Student: The target is a NUDIX hydrolase from Alphaproteobacteria: MADTKTSWRPVQQVRPIAVGLVRRGRKILVAAVRADDGSIKGWRPLGGEIEFGERAEETLVREFDEELGEAVSVAAFVCVLENLYEHEGAKGHEIVFVYEAAFLKAEAYDVEDFAFTDGGLAADATWIAADEFRSGQQQLFPEGLSSYLT

The starting minibinder is: SFPFKPEIAGMTEEEFERRVAEARRYIEENPDESSDDAVAARTAVSLYDKGEYQAAATTFRVNLD

Co-folded model of the target and the binder:
Amino acid sequence: MADTKTSWRPVQQVRPIAVGLVRRGRKILVAAVRADDGSIKGWRPLGGEIEFGERAEETLVREFDEELGEAVSVAAFVCVLENLYEHEGAKGHEIVFVYEAAFLKAEAYDVEDFAFTDGGLAADATWIAADEFRSGQQQLFPEGLSSYLT
Amino acid sequence: SFPFKPEIAGMTEEEFERRVAEARRYIEENPDESSDDAVAARTAVSLYDKGEYQAAATTFRVNLD
């Protein structure tokens, strides 16, 4: 039976993550963070786990290519945040390196909604005004990131 | 010598360098500005300074045009 993904648990270690803040005017590109019932819990920038031997900038380029099929360049470092969370009753712990990033192609900015897969699961991303996160109208993950959007 | 190719973003090299210089001046004159334009200008200059010219040019077109 191929149900191993539903029984997967975070590894018992701190995971390094790189994410990119890609901006279109007043909006940033974010992926939906969904509860089990499909409702949106909040939003997160795109990126992924830094693999062994990989620099964070390389992670961002690889992840955007894998998930969106789009090339990005990595701009300024923004911050590092701790992300402590639960998934299916298991705790996770990430160290999240945040960078400004930009698509190479202007046409990528014309895509309003991205549908993709992340770790074998359906995922979706869209553009949300940064002010919605600054005001708390929308939840941005990891916690604390919204204070760096200025 | 300059690796930026005009057809990538629809800019001549001369126009691109002018846009970079304008963005640097804007940042200098508005050091505490947190507007979306200020962030875009800083992003474009950061990319330029790293030699990421295509992404810098795209940032100008998308966010500062």

Tutor: Every structure and outcome here comes from computer prediction, and none from an assay.

Student: Binder Ser34 rests on target Thr150, while binder Lys50 forms a salt bridge with target Glu57 and hydrogen-bonds to Val74's backbone. Are S34Q and K50W predicted to strengthen or weaken binding?

Tutor: To weaken it greatly, leaving no reliable placement. Tryptophan cannot keep the salt bridge, though either swap could be responsible. The starting design remains our template, the best so far, on which new swaps are made.

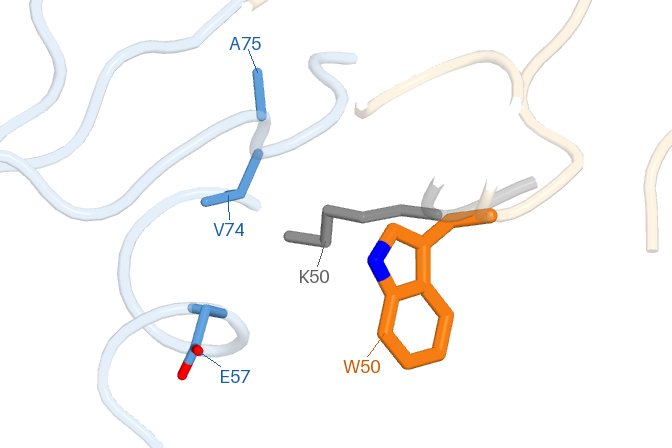
K50W near target Glu57, Val74 and Ala75, with the old side chain gray, the new one orange and target residues blue. These views use one predicted model apiece and draw its polar contacts as dashes; only those that persist from model to model count as bonds in the text.

Student: Binder Leu47 lies against target Ser73 and Ala75, and binder Glu52 hydrogen-bonds to Ser73. Does predicted binding rise after L47F and E52R?

Tutor: No, it falls sharply, and the binding mode becomes uncertain. Added bulk or the reversed charge may disturb the fit around Ser73.

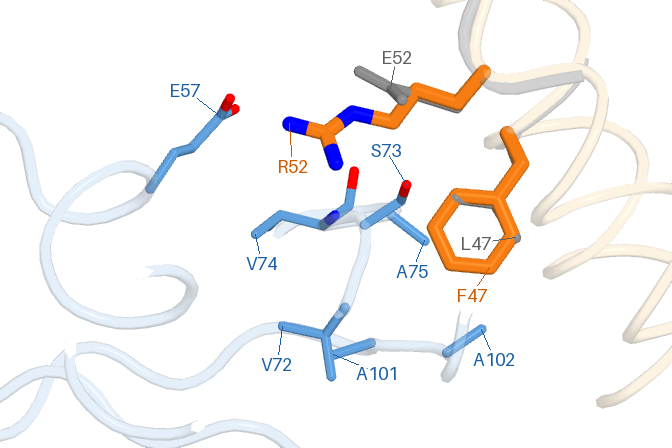
L47F and E52R overlaid on the earlier pose, near target Ser73, Val74 and Ala75.

Student: Binder Asn63 hydrogen-bonds to the backbone of target Arg23 and Gly25. True or false: N63M, with L47I beside target Ser73 and Ala75, improves predicted binding.

Tutor: False; it gets much weaker, with no dependable pose. Methionine lacks asparagine's hydrogen-bonding amide, and isoleucine branches closer to the backbone than leucine. Either could matter.

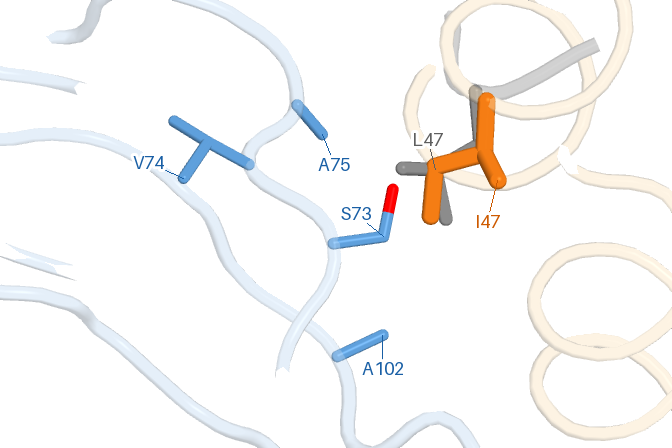
L47I near target Ser73, Val74, Ala75 and Ala102.

Student: Binder Thr43 only grazes target Ala75 and Glu100. Should T43K strengthen or weaken binding, paired with L47Q at the Ser73 and Ala75 patch?

Tutor: The pair is predicted to weaken it. The binder sits differently, with Lys43 hydrogen-bonding to target Val74's backbone and Gln47 to Ser73. These bonds apparently don't make up for the original packing.

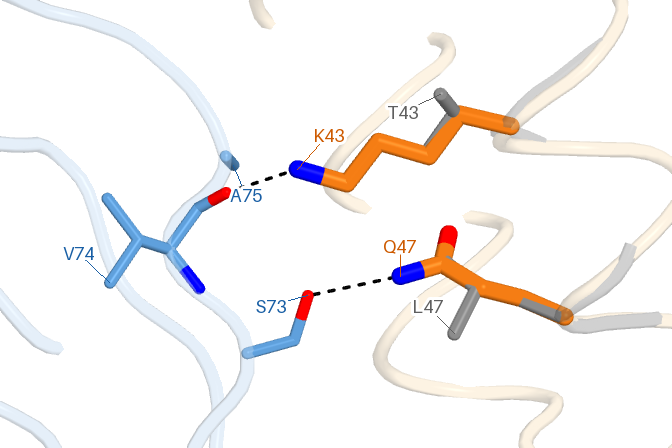
L47Q and T43K near target Ser73, Val74 and Ala75, with the old binder overlaid on the new pose.

Student: Binder Ser46 hydrogen-bonds to target Ala76's backbone. Does predicted binding rise after S46A?

Tutor: Yes, it rises, and this design becomes the template. Ala46 just brushes target Ala75 and Ala76. A small nonpolar group may suit these alanines better than a hydroxyl, which must shed water to bind.

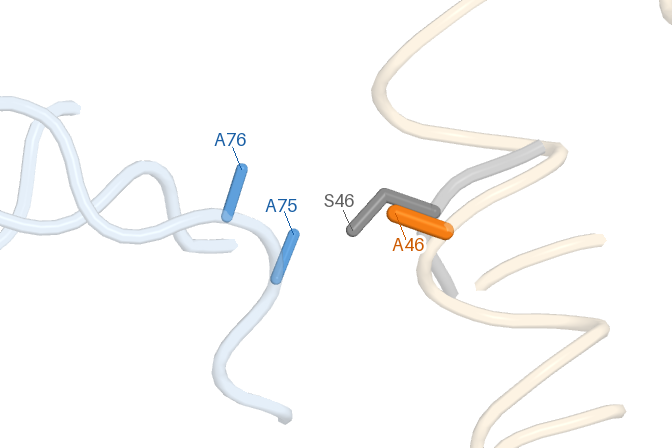
S46A beside target Ala75 and Ala76.

Student: Binder Gln54 rests on target Leu104, and binder Ala55 skims Ser73 and Ala102 through Leu104. True or false: Q54I with A55F improves predicted binding.

Tutor: False; it is far weaker. Ile54 still meets Leu104, and Phe55 presses on target Ala71 through Ser73, plus Phe103 and Leu104. But the binder shifts and its Glu52 loses the bond to Ser73, so the ring may be wedging the partners out of register.

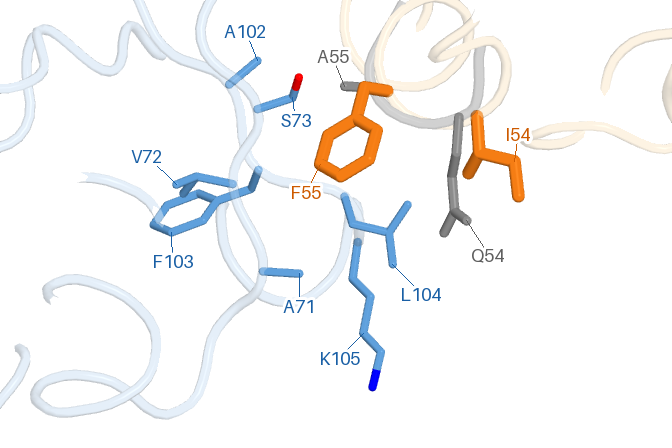
A55F and Q54I near target Ala71, Ser73, Phe103 and Leu104.

Student: Binder Thr58 hydrogen-bonds to target Leu104's backbone and nestles against Leu104, Ala106 and Tyr109. Which way does binding go with T58S plus Q54F, also next to Leu104?

Tutor: It is predicted to weaken greatly, with no convincing complex. Serine keeps the hydroxyl but drops a methyl that probably helps packing. The ring at 54 could also be at fault.

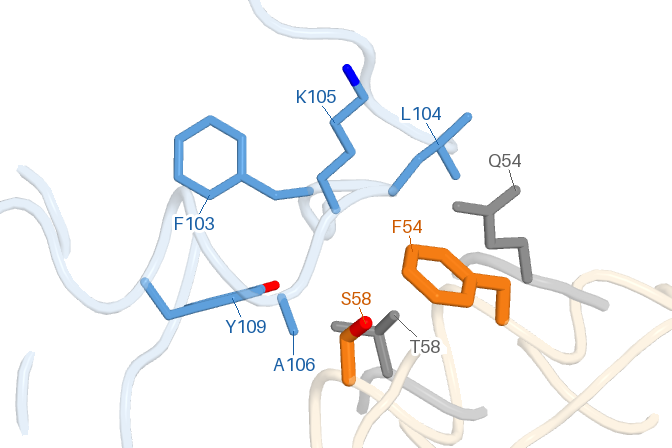
T58S and Q54F near target Leu104, Ala106 and Tyr109.

Student: Binder Val62 sits on target Ala106 and Tyr109. Does modelled binding rise after V62Y?

Tutor: No, it falls. Tyr62 keeps both contacts and hydrogen-bonds to target Asp110 and the backbone of Gly25 and Ala106. However, binder Thr58 loses its hold on Leu104 and bonds to target Phe103's backbone instead. The larger residue seems to gain contacts at its neighbor's expense.

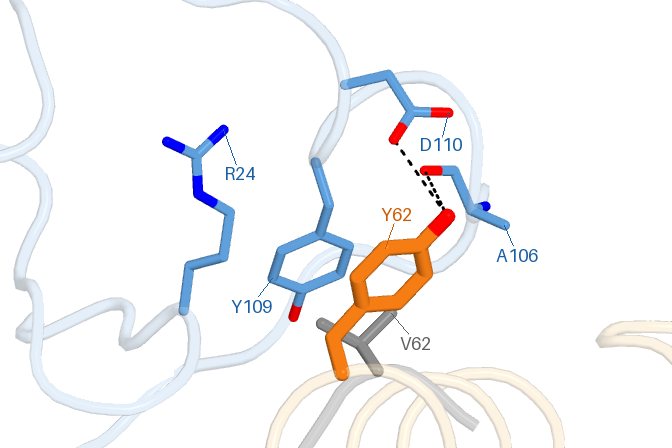
V62Y near target Ala106, Tyr109 and Asp110.

Student: Back to binder Ala55, lightly touching target Ser73 and Ala102 through Leu104. True or false: A55I alone improves predicted binding.

Tutor: False; it drops steeply, and the binder finds no reliable position. Taken with the Phe55 design, this suggests there is room only for something small.

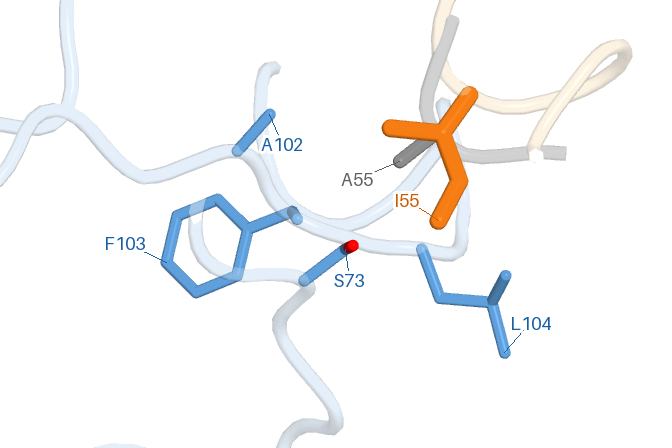
A55I near target Ser73, Ala102, Phe103 and Leu104.

Student: Binder Thr43 is near target Ala75 and Glu100, and Leu47 covers Ser73 and Ala75. Are T43E and L47V predicted to strengthen or weaken binding?

Tutor: To weaken it severely, leaving the pose unresolved. Glu43 may repel target Glu100, and valine may be too short to replace leucine.

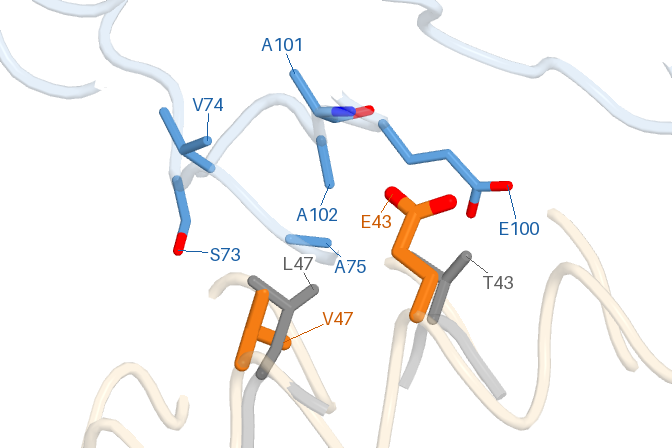
L47V and T43E near target Ser73, Ala75 and Glu100.

Student: Does predicted binding rise after N63Y, replacing the asparagine bonded to the backbone of target Arg23 and Gly25?

Tutor: No, it falls. Tyr63 keeps those bonds, adds one to target Arg24's backbone and lies against Arg24 and Gly25. Binder Ser34 leaves target Thr150, but other contacts form, so the cause is unclear.

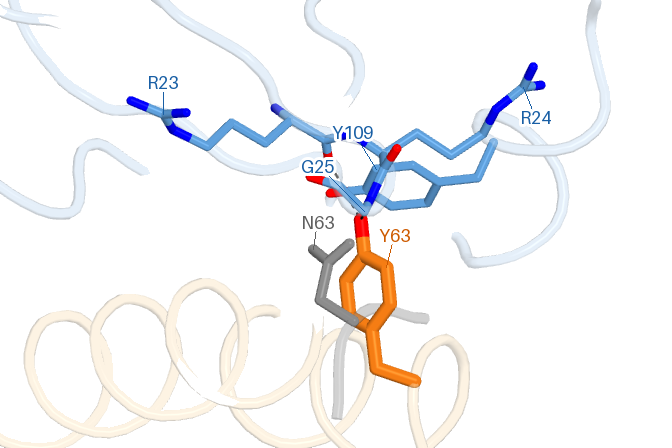
N63Y near target Arg23, Arg24 and Gly25.

Student: Binder Asp36 leans on target Arg26, and Thr43 hardly reaches Ala75 and Glu100. True or false: D36E with T43I improves predicted binding.

Tutor: True, and both swaps join S46A in the template. Glu36 lies along target Gly25 and Arg26 and hydrogen-bonds to Arg26's backbone. Ile43 meets target Glu100, and binder Ala46 settles onto Ala75. Extra reach and nonpolar surface plausibly tighten the fit, though neither swap can be credited alone.

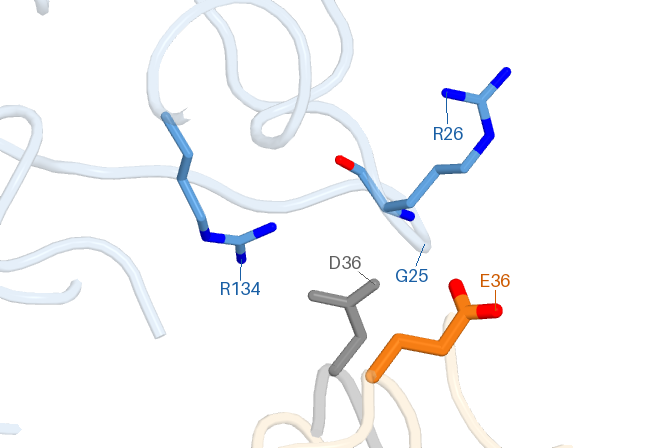
D36E near target Gly25, Arg26 and Arg134.

Student: With binder Glu36 on target Gly25 and Arg26, and Ala46 on Ala75, should E36D and A46I strengthen or weaken binding?

Tutor: The prediction is much weaker binding. Asp36 keeps only its packing on Arg26, Ile46 still touches Ala75, and binder Asn63 loses its bond to target Arg23. Shorter reach at 36 or crowding at 46 could explain it.

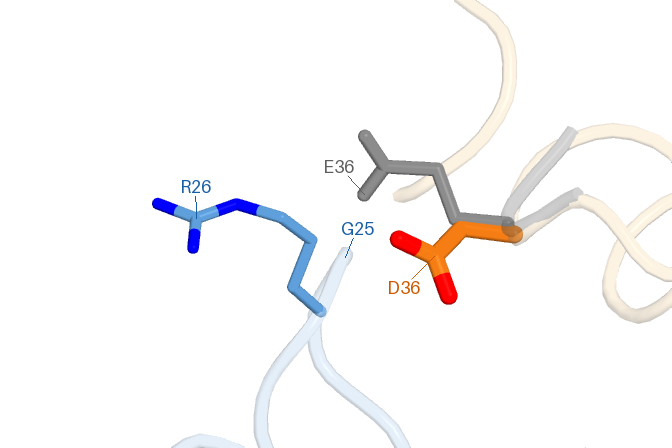
E36D near target Gly25 and Arg26.

Student: Binder Phe2 grazes target Leu104, and binder Thr59 grazes Ala102. Does predicted binding rise after F2M and T59W?

Tutor: No, it falls a long way. Neither new residue holds a steady target contact. The binder shifts, its Glu36, Val62 and Asn63 losing target Gly25, Ala106 and Arg23 respectively. The old residues may support the binder's own shape.

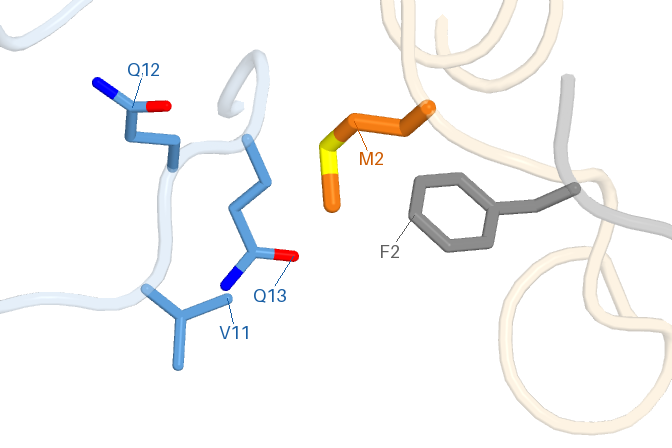
F2M with target Val11, Gln12 and Gln13, the old binder overlaid on the new pose.

Student: In this template, binder Asn63 still bonds to the backbone of target Arg23 and Gly25. True or false: N63Y improves predicted binding here.

Tutor: False; it is far weaker. Tyr63 retains those bonds and rests on target Arg24 and Gly25, while binder Ile43 moves from target Glu100 to Arg23. The ring may nudge the binder out of its preferred seat on both templates.

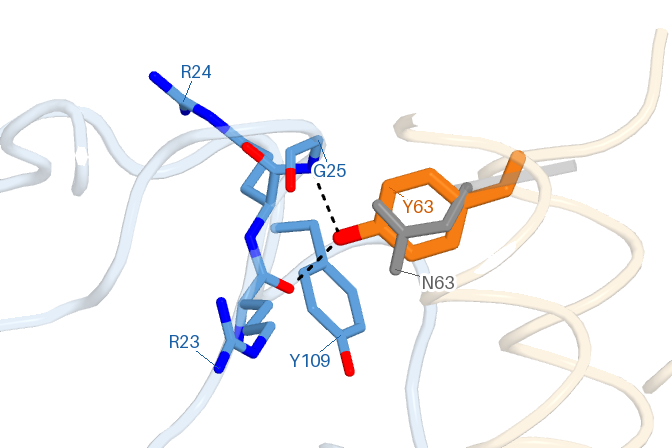
N63Y beside target Arg23, Arg24, Gly25 and Tyr109.

Student: Binder Leu47 covers target Ser73 and Ala75, while binder Arg61 just brushes Ala106. Are L47F and R61Q expected to strengthen or weaken binding?

Tutor: The expected result is a large weakening. Phe47 adds target Val74 and Ala102, Gln61 still brushes Ala106, and binder Glu36 gains a salt bridge to target Arg26. These contacts don't account for the decline.

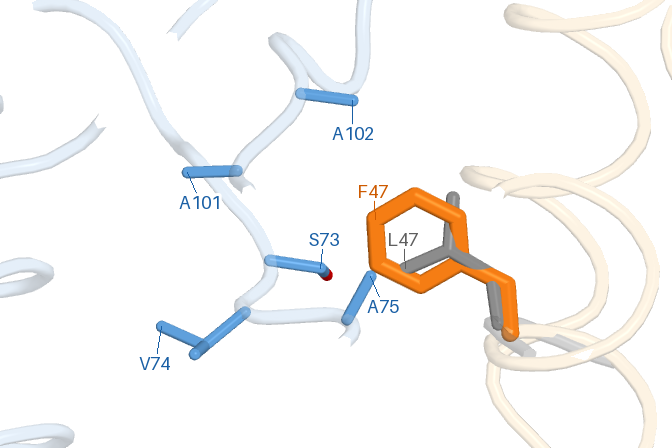
L47F near target Ser73, Val74, Ala75 and Ala102.

Student: At those same sites, does predicted binding rise after L47E and R61N?

Tutor: No, it plunges, with no trustworthy pose. Burying a charge against target Ala75 is probably costly, although losing binder Arg61 may contribute.

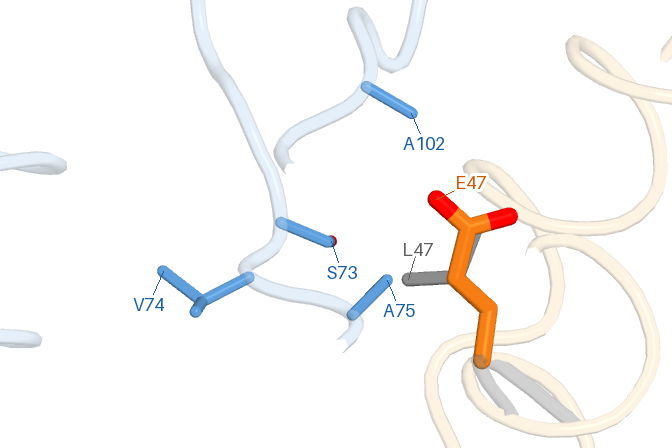
L47E overlaid on the earlier pose, near target Ser73 and Ala75.

Student: Binder Ile43 contacts target Glu100, and Val62 contacts Ala106 and Tyr109. True or false: I43T with V62R improves predicted binding.

Tutor: False; it is much weaker. Thr43 only skims Ala75 and Glu100. Arg62 keeps Tyr109 and bonds to target Arg23's backbone but leaves Ala106. Binder Ala46 and Gln54 also come off target Ala75 and Leu104, suggesting a generally looser fit.

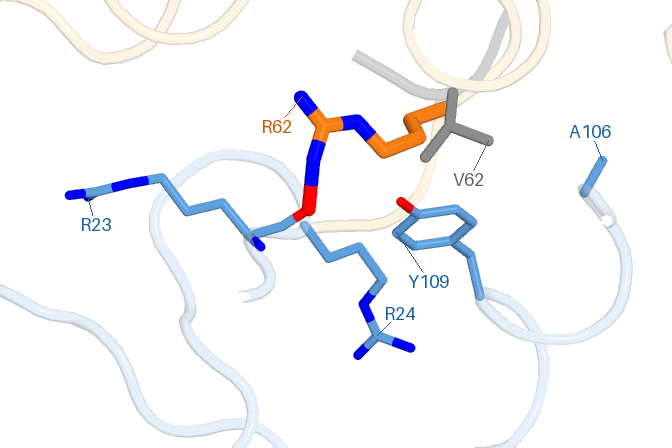
V62R near target Arg23, Ala106 and Tyr109.

Student: Binder Glu36 lies along target Gly25 and Arg26, bonding to the latter's backbone. Is E36R predicted to strengthen or weaken binding?

Tutor: To weaken it greatly, with no credible placement. A positive side chain is probably repelled by target Arg26, whereas both acidic residues could sit there.

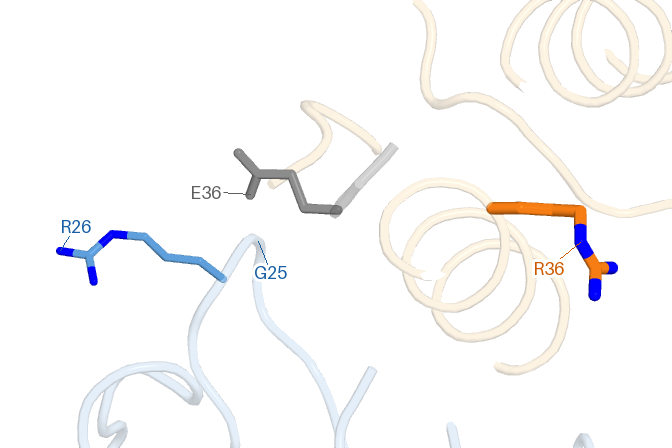
E36R overlaid on the earlier pose, near target Gly25 and Arg26.

Student: Which design comes out best?

Tutor: The one carrying S46A, D36E and T43I. It has a confidently modelled interface and far better predicted binding than the start: SFPFKPEIAGMTEEEFERRVAEARRYIEENPDESSEDAVAARIAVALYDKGEYQAAATTFRVNLD

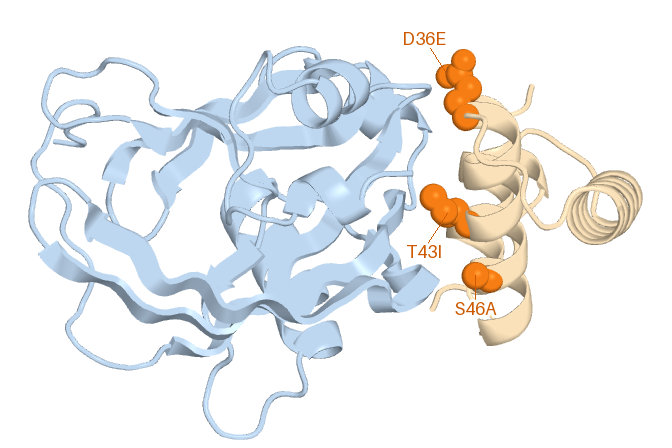
The final complex, with the target pale blue, the binder pale orange and changed side chains as orange spheres.

Student: So what does this target want from a binder?

Tutor: Along the binder's second helix, the predictions favor glutamate at 36 by target Gly25 and Arg26, and nonpolar packing from Val39 on Arg23 and Thr150, Ile43 on Glu100, a small Ala46 on Ala75, and Leu47 on Ser73 and Ala75. Binder Lys50 pairs with target Glu57, and Glu52 bonds to Ser73.

On the third helix, they favor Gln54 and Thr58 against target Leu104, a small Ala55, a compact Val62 on Ala106 and Tyr109, and Asn63 bonding to the backbone of Arg23 and Gly25.

They disfavor a positive charge at 36, bulk at 55 and tyrosine at 62 or 63. Every design replacing Leu47 also fares worse, though each carries a second swap. Overall, the predictions favor modest changes that preserve the existing fit over large side chains that simply add contacts.